# Editing a minibinder against mannose-6-phosphate isomerase

The target was mannose-6-phosphate isomerase from Candidatus Uhrbacteria. The site was a patch of strands and adjoining loops, where exposed hydrophobic side chains lay among charged ones, several of them acidic.

Target sequence: MNETTPINIRPWGRYDILETGVAHQVKRITVEPHYRLSLQFHHFRVEHWIVVSGQGLMTLVDQEFQINPGSYVCVPVETLHRVECISDEPLVFIEVWTGSLLNENDIVRVQDDYARVASSSSCSHESY

Starting minibinder, 83 residues: NEEEKAARRLAEIIDVVSEYGKLIAERLKQGDLEGAERRIRILIRYLRWQARRAKSPKTRELAEKQVKLWEKLLEEVIERRKQ

Two binder helices met this surface. The first ran past the target's Val110, Phe41 and Leu80 to Glu78, while the second covered the target's Val61, Asp62 and Glu64. All structures and binding outcomes here were computed, not measured.

## Along the first helix

The first mutant changed aspartate 15 to asparagine, and with it in place the target was predicted to be engaged better than by the starting design. The aspartate had simply rested against the target's Val110. Asparagine kept that contact and added a hydrogen bond to the Val110 backbone, plausibly because an amide can donate a hydrogen bond where a carboxylate cannot. Elsewhere, the binder's Glu19 gained contact with the target's Phe41, while the second helix loosened at the target's Val61 and Asp62. The edit was carried forward.

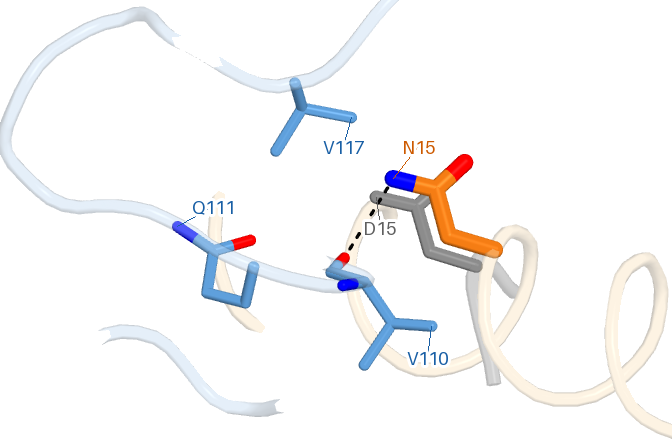
Aspartate 15 (gray) to asparagine (orange), with the target's Val110, Gln111 and Val117 in blue. Here and below, any dashes link polar atoms that lie close in one sampled model; the text follows the consensus of the predictions, so the two can differ.

In terms of predicted binding, arginine 8 to asparagine was neither a gain nor a loss, and it was not kept. The arginine had formed a salt bridge with the target's Asp113 in the starting design, but by now it only grazed the target's Gln111, as did its replacement. There was apparently little to lose.

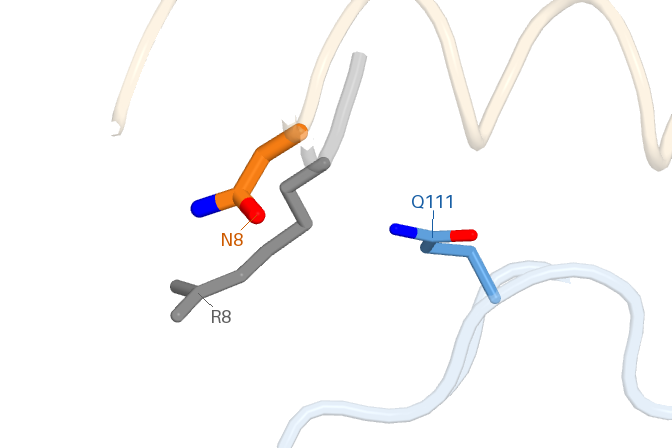
Arginine 8 to asparagine, beside the target's Gln111.

The model estimated that glutamate 19 to aspartate diminished binding. Glutamate had lain across the target's Phe41, Val108 and Val110, whereas aspartate, with the same charge and one methylene fewer, hardly reached them. The loss probably came from that shorter reach.

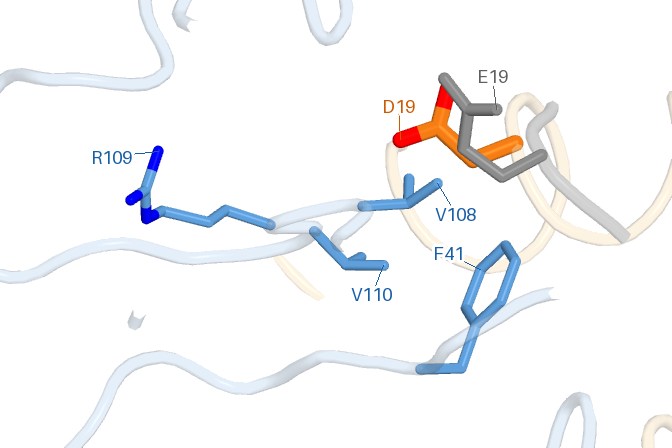
Glutamate 19 to aspartate, with the target's Phe41, Val108, Arg109 and Val110.

Arginine 27 to glutamate yielded a binder expected to grip far less firmly than the best design so far. The salt bridge to the target's Glu78 disappeared, and the glutamate found no lasting partner, presumably because the two acids repelled each other. The disturbance extended along the helix, where the binder's Asn15 lost its backbone hydrogen bond to the target and Glu19 came away from the target's Phe41 and Val108.

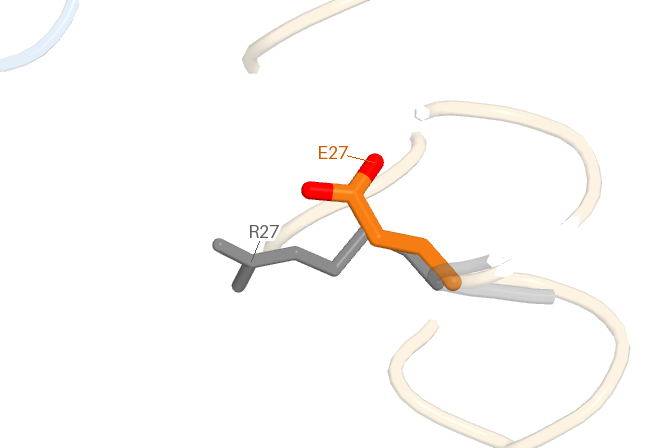
Arginine 27 to glutamate, with the earlier binder superimposed on the new pose.

## The second helix and the hydrophobic center

With tryptophan 49 changed to methionine, the modelled binder engaged the target about as well as the best design so far. The indole had spread from the second helix over the target's Thr59, Asp62 and Glu64, and methionine touched only Asp62. The smaller footprint carried no evident cost in this mutant, but it brought no gain, so tryptophan stayed.

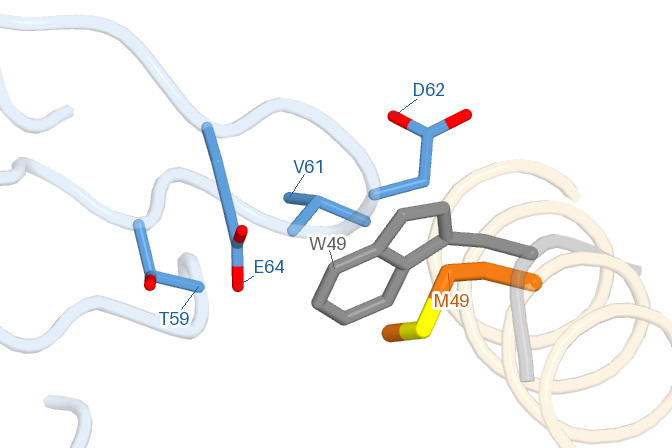
Tryptophan 49 to methionine, with the target's Thr59, Val61, Asp62 and Glu64.

Tyrosine 20 to lysine was a large step backward in predicted binding. From the middle of the first helix, the tyrosine had nestled against the target's Phe41 and Leu80 and hydrogen-bonded to the backbone of Glu78 and Leu80. The mutant could not be placed reliably on the target, so its contacts are unknown. A flexible, charged chain was probably a poor substitute for a ring on this hydrophobic patch.

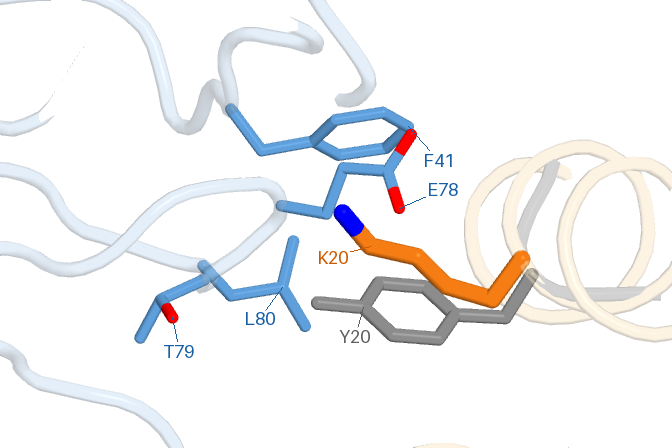
Tyrosine 20 to lysine, superimposed on the earlier design's pose, with the target's Phe41, Glu78, Thr79 and Leu80.

By the model's estimate, leucine 23 to phenylalanine greatly diminished binding. Leucine, one turn further along the first helix, had fitted against the target's Phe41 and Glu78. The ring still touched Glu78 but met the target's His43 instead of Phe41, and the binder's Asn15, Val16 and Glu19 each lost a packing contact. This suggests that the ring fitted the space poorly and shifted the helix.

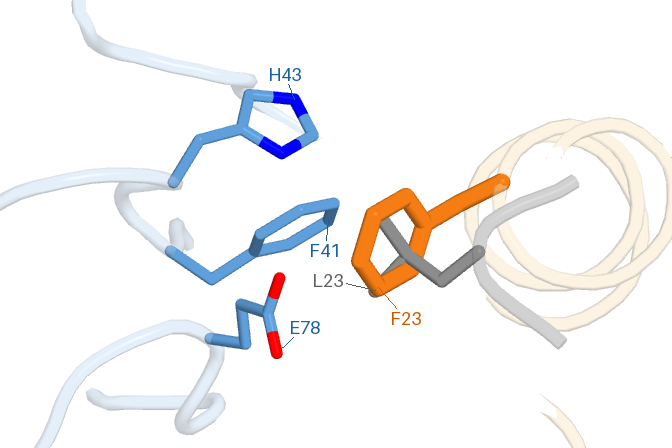
Leucine 23 to phenylalanine, with the target's Phe41, His43 and Glu78.

Arginine 45 to lysine gave a binder predicted to hold the target less firmly. On the second helix, the arginine had leaned on the target's Val61 and Asp62 and formed a salt bridge with the latter. Lysine still touched Asp62 but lost both the bridge and Val61, so a positive charge seemed insufficient without arginine's reach and broad guanidinium group.

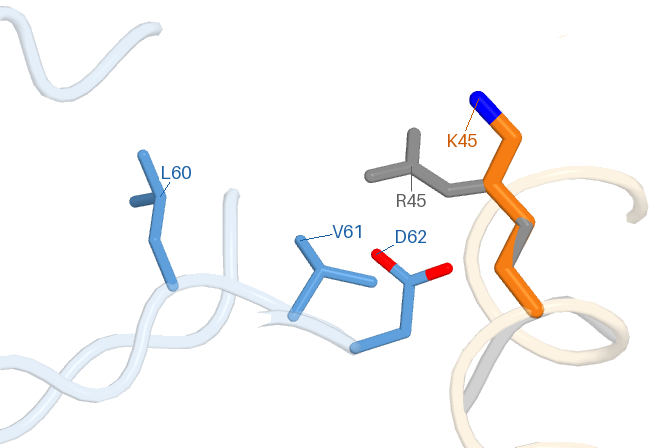
Arginine 45 to lysine, with the target's Leu60, Val61 and Asp62.

## From the target's valine pair to its acidic residues

With glutamate 19 changed to phenylalanine, computed engagement was worse than for the best design so far. The ring covered the same target residues as the glutamate had, Phe41, Val108 and Val110, so the contacts did not explain the loss.

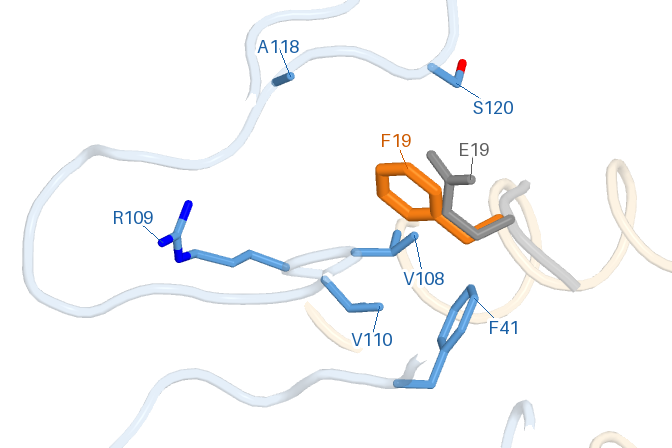
Glutamate 19 to phenylalanine, with target residues including Phe41, Val108 and Val110.

In predicted binding, arginine 27 to tyrosine was an improvement over the best design so far. The salt bridge to the target's Glu78 gave way to a hydrogen bond and close packing with the same residue. Tyrosine may have suited this glutamate because it offers both a donor for the carboxylate and a flat surface for the carbon chain.

Other contacts shifted too. The binder's Asn15 gained a hydrogen bond to the target's Gln111 and the binder's Tyr46 regained the target's Val61, while the binder's Val16 and Glu19 left the target's Leu80 and Phe41, respectively. Tyr27 was carried forward alongside Asn15.

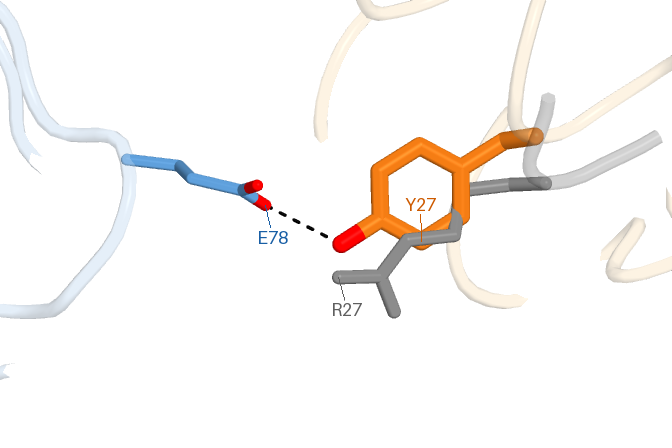
Arginine 27 to tyrosine, beside the target's Glu78.

Tryptophan 49 to methionine came up again on this new background, and the model estimated that it diminished binding. As before, methionine kept the target's Asp62 and gave up Thr59 and Glu64. This time the binder also lost the salt bridge from its Glu12 to the target's Arg82, along with the contacts its Asn15 and Tyr46 had just acquired. Gains around the target's Phe41 and Leu80 apparently did not compensate. An edit that is neutral in one design can be costly in a close relative.

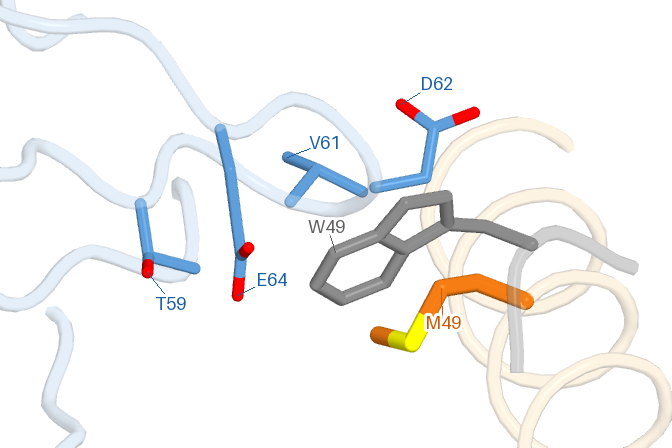
Tryptophan 49 to methionine, shown against the target's Thr59, Val61, Asp62 and Glu64.

## A binder loop and the patch around the target's Phe41

Lysine 55 to arginine yielded a binder expected to grip about as firmly as the best design so far, and it was not kept. Neither side chain made lasting contact with the target from this loop position.

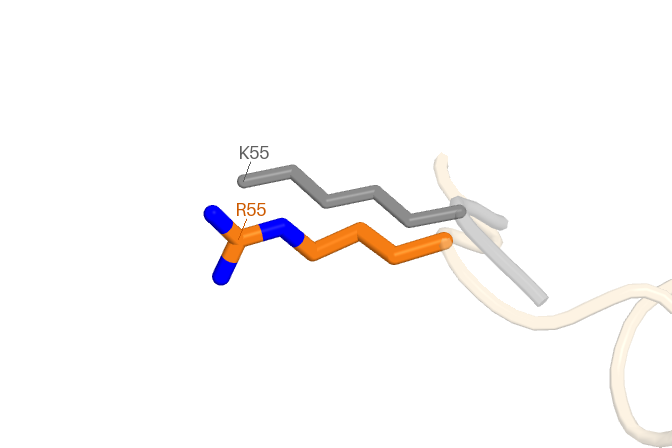
Lysine 55 to arginine, with no target residue near enough to be drawn.

With tyrosine 20 changed to tryptophan, the target was predicted to be engaged less well. The indole still lay against the target's Phe41 and Leu80 and touched Glu78, but the hydrogen bond to the Glu78 backbone was gone. The binder's Ile42, Arg45 and Tyr46 also lost packing against the target. The position seemed to need tyrosine's hydroxyl or its size as well as an aromatic ring.

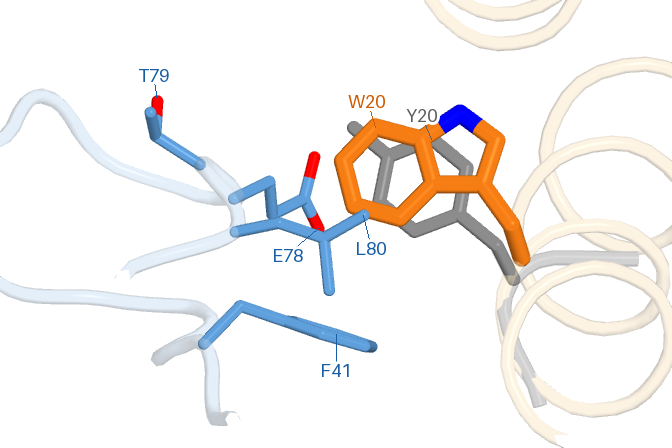
Tyrosine 20 to tryptophan, with the target's Phe41, Glu78, Thr79 and Leu80.

Leucine 23 to alanine was a large step backward in modelled binding. The methyl group made no sustained contact with the target's Phe41 or Glu78, both of which leucine had reached. Taken with the phenylalanine mutant, this pointed to a space that needed filling by something close to leucine in size and shape.

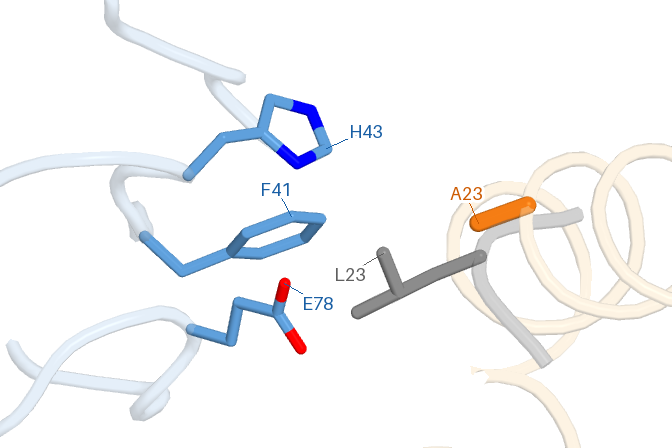
Leucine 23 to alanine, with the target's Phe41, His43 and Glu78.

## Around the rim of the site

The model estimated that glutamate 19 to tyrosine left binding essentially unchanged, so glutamate stayed. Both side chains rested on the target's Val108 and Val110. Tyrosine's polar tip might explain why it was tolerated when phenylalanine was not, but those mutants were made on different backgrounds, which leaves the comparison uncertain.

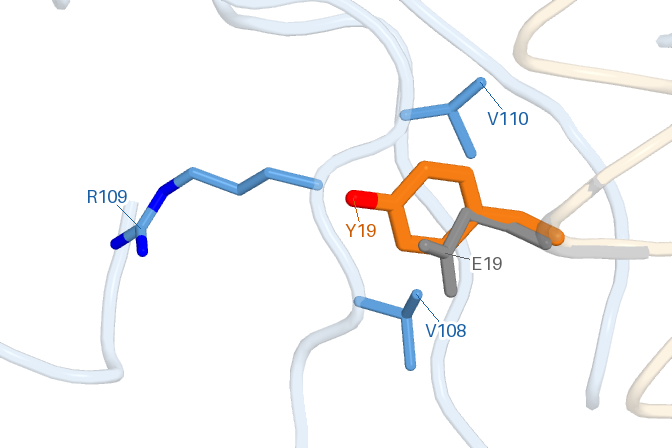
Glutamate 19 to tyrosine, with the target's Val108, Arg109 and Val110.

Glutamate 12 to tryptophan produced a binder with a weaker predicted grip. Early in the first helix, the glutamate had touched the target's Leu39 and Gln111 and paired with its Arg82. Tryptophan kept only Gln111, and the binder's Asn15 lost contacts as well. The binder's Tyr46 moved from the target's Val61 to Leu39 and Gln111, but that apparently could not offset the missing salt bridge and packing.

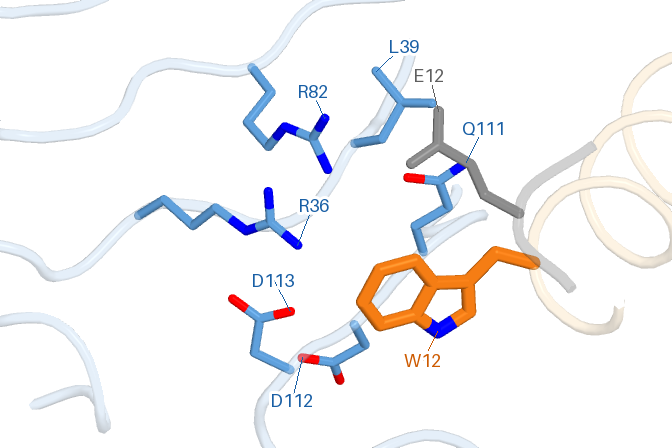
Glutamate 12 to tryptophan, with target residues including Leu39, Arg82 and Gln111.

With arginine 45 changed to aspartate, modelled engagement was worse than for the best design so far. Contact with the target's Val61 was lost, and a negative charge now sat beside the target's Asp62. Repulsion may have contributed, although lysine had also fallen short here, and what the two mutants shared was the loss of the salt bridge and the valine contact.

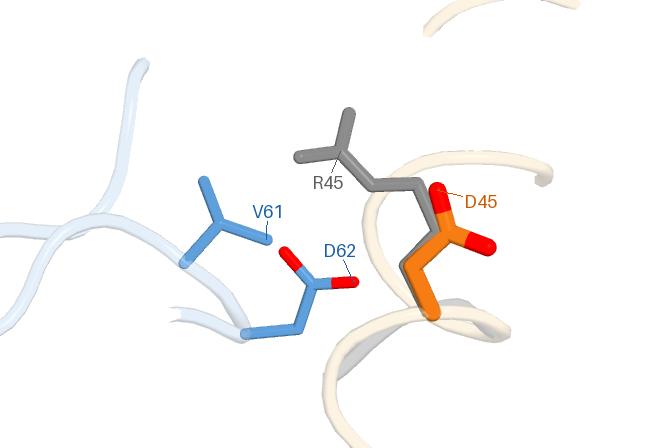
Arginine 45 to aspartate, with the target's Val61 and Asp62.

Glutamate 19 to methionine was neither a gain nor a loss in computed binding, and it was not kept. Methionine held the target's Val110 but not Val108. The result suggested that the negative charge was dispensable here, and that a more hydrophobic chain offered no advantage.

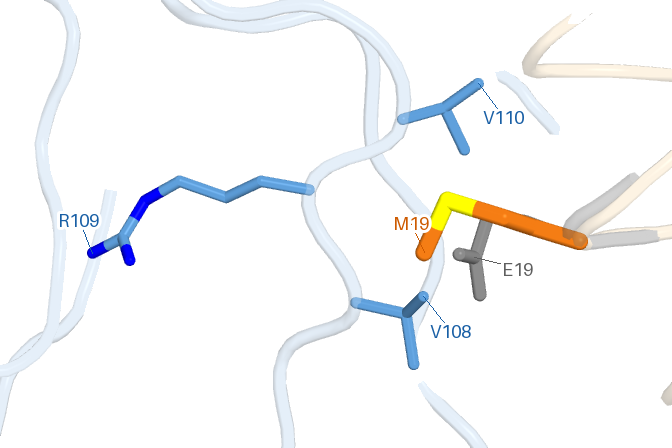
Glutamate 19 to methionine, with the target's Val108, Arg109 and Val110.

The model estimated that tyrosine 27 to aspartate greatly diminished binding. Both the hydrogen bond and the packing with the target's Glu78 vanished, and the binder's Asn15 and Glu19 lost their hold on the target's Val110 and Val108, respectively. Glutamate at this position had done much the same, supporting the inference that an acid facing Glu78 unsettled the first helix.

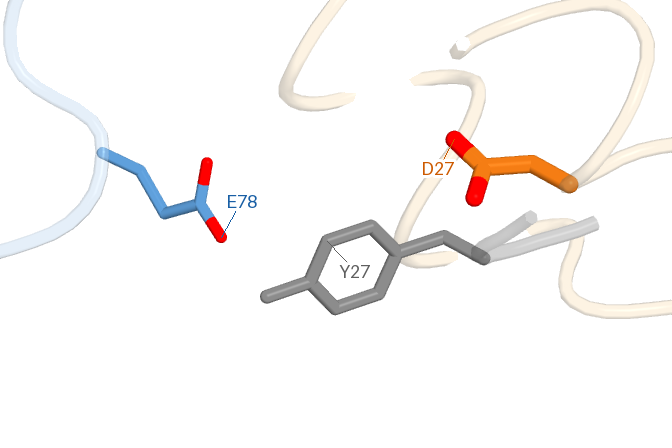
Tyrosine 27 to aspartate, beside the target's Glu78.

## The interface as a whole

The best design overall carried two edits, aspartate 15 to asparagine and arginine 27 to tyrosine. It was predicted to bind far better than the starting design, and its interface was modelled with confidence.

Final sequence: NEEEKAARRLAEIINVVSEYGKLIAEYLKQGDLEGAERRIRILIRYLRWQARRAKSPKTRELAEKQVKLWEKLLEEVIERRKQ

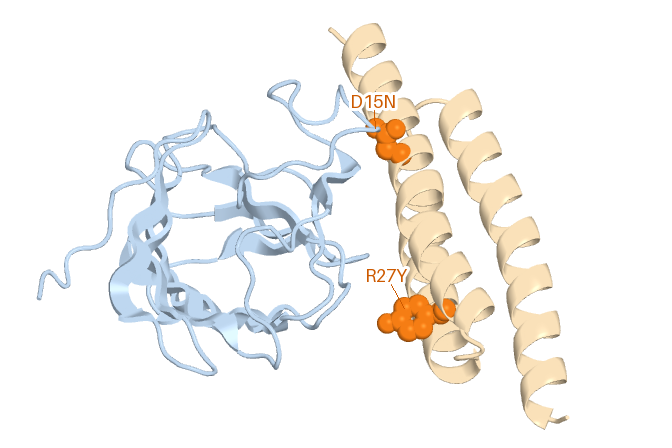
The final complex, with the target in pale blue, the binder in pale orange and the binder's edited Asn15 and Tyr27 as orange spheres.

The predictions favored a closely fitted center, with binder Tyr20 and Leu23 against the target's Phe41 and the tyrosine also reaching the target's Leu80 and Glu78 backbone. On either side they favored neutral hydrogen-bonding residues: asparagine at binder position 15 for the target's Val110 backbone, and tyrosine at 27 for the target's Glu78. At the rim they favored salt bridges from binder Glu12 to target Arg82 and from binder Arg45 to target Asp62, with the binder's broad Trp49 a safer choice than methionine. Binder position 19 was more permissive, accepting glutamate, tyrosine or methionine, though aspartate and phenylalanine fared worse on an earlier background. The binder's Val16, Ile42 and Tyr46 added packing, and its Arg39 and Arg53 paired with the target's Glu78 and Glu64, but no mutant tested them.

The changes most clearly disfavored by the predictions were an acid at binder position 27, lysine at 20, and a side chain much smaller or bulkier than leucine at 23.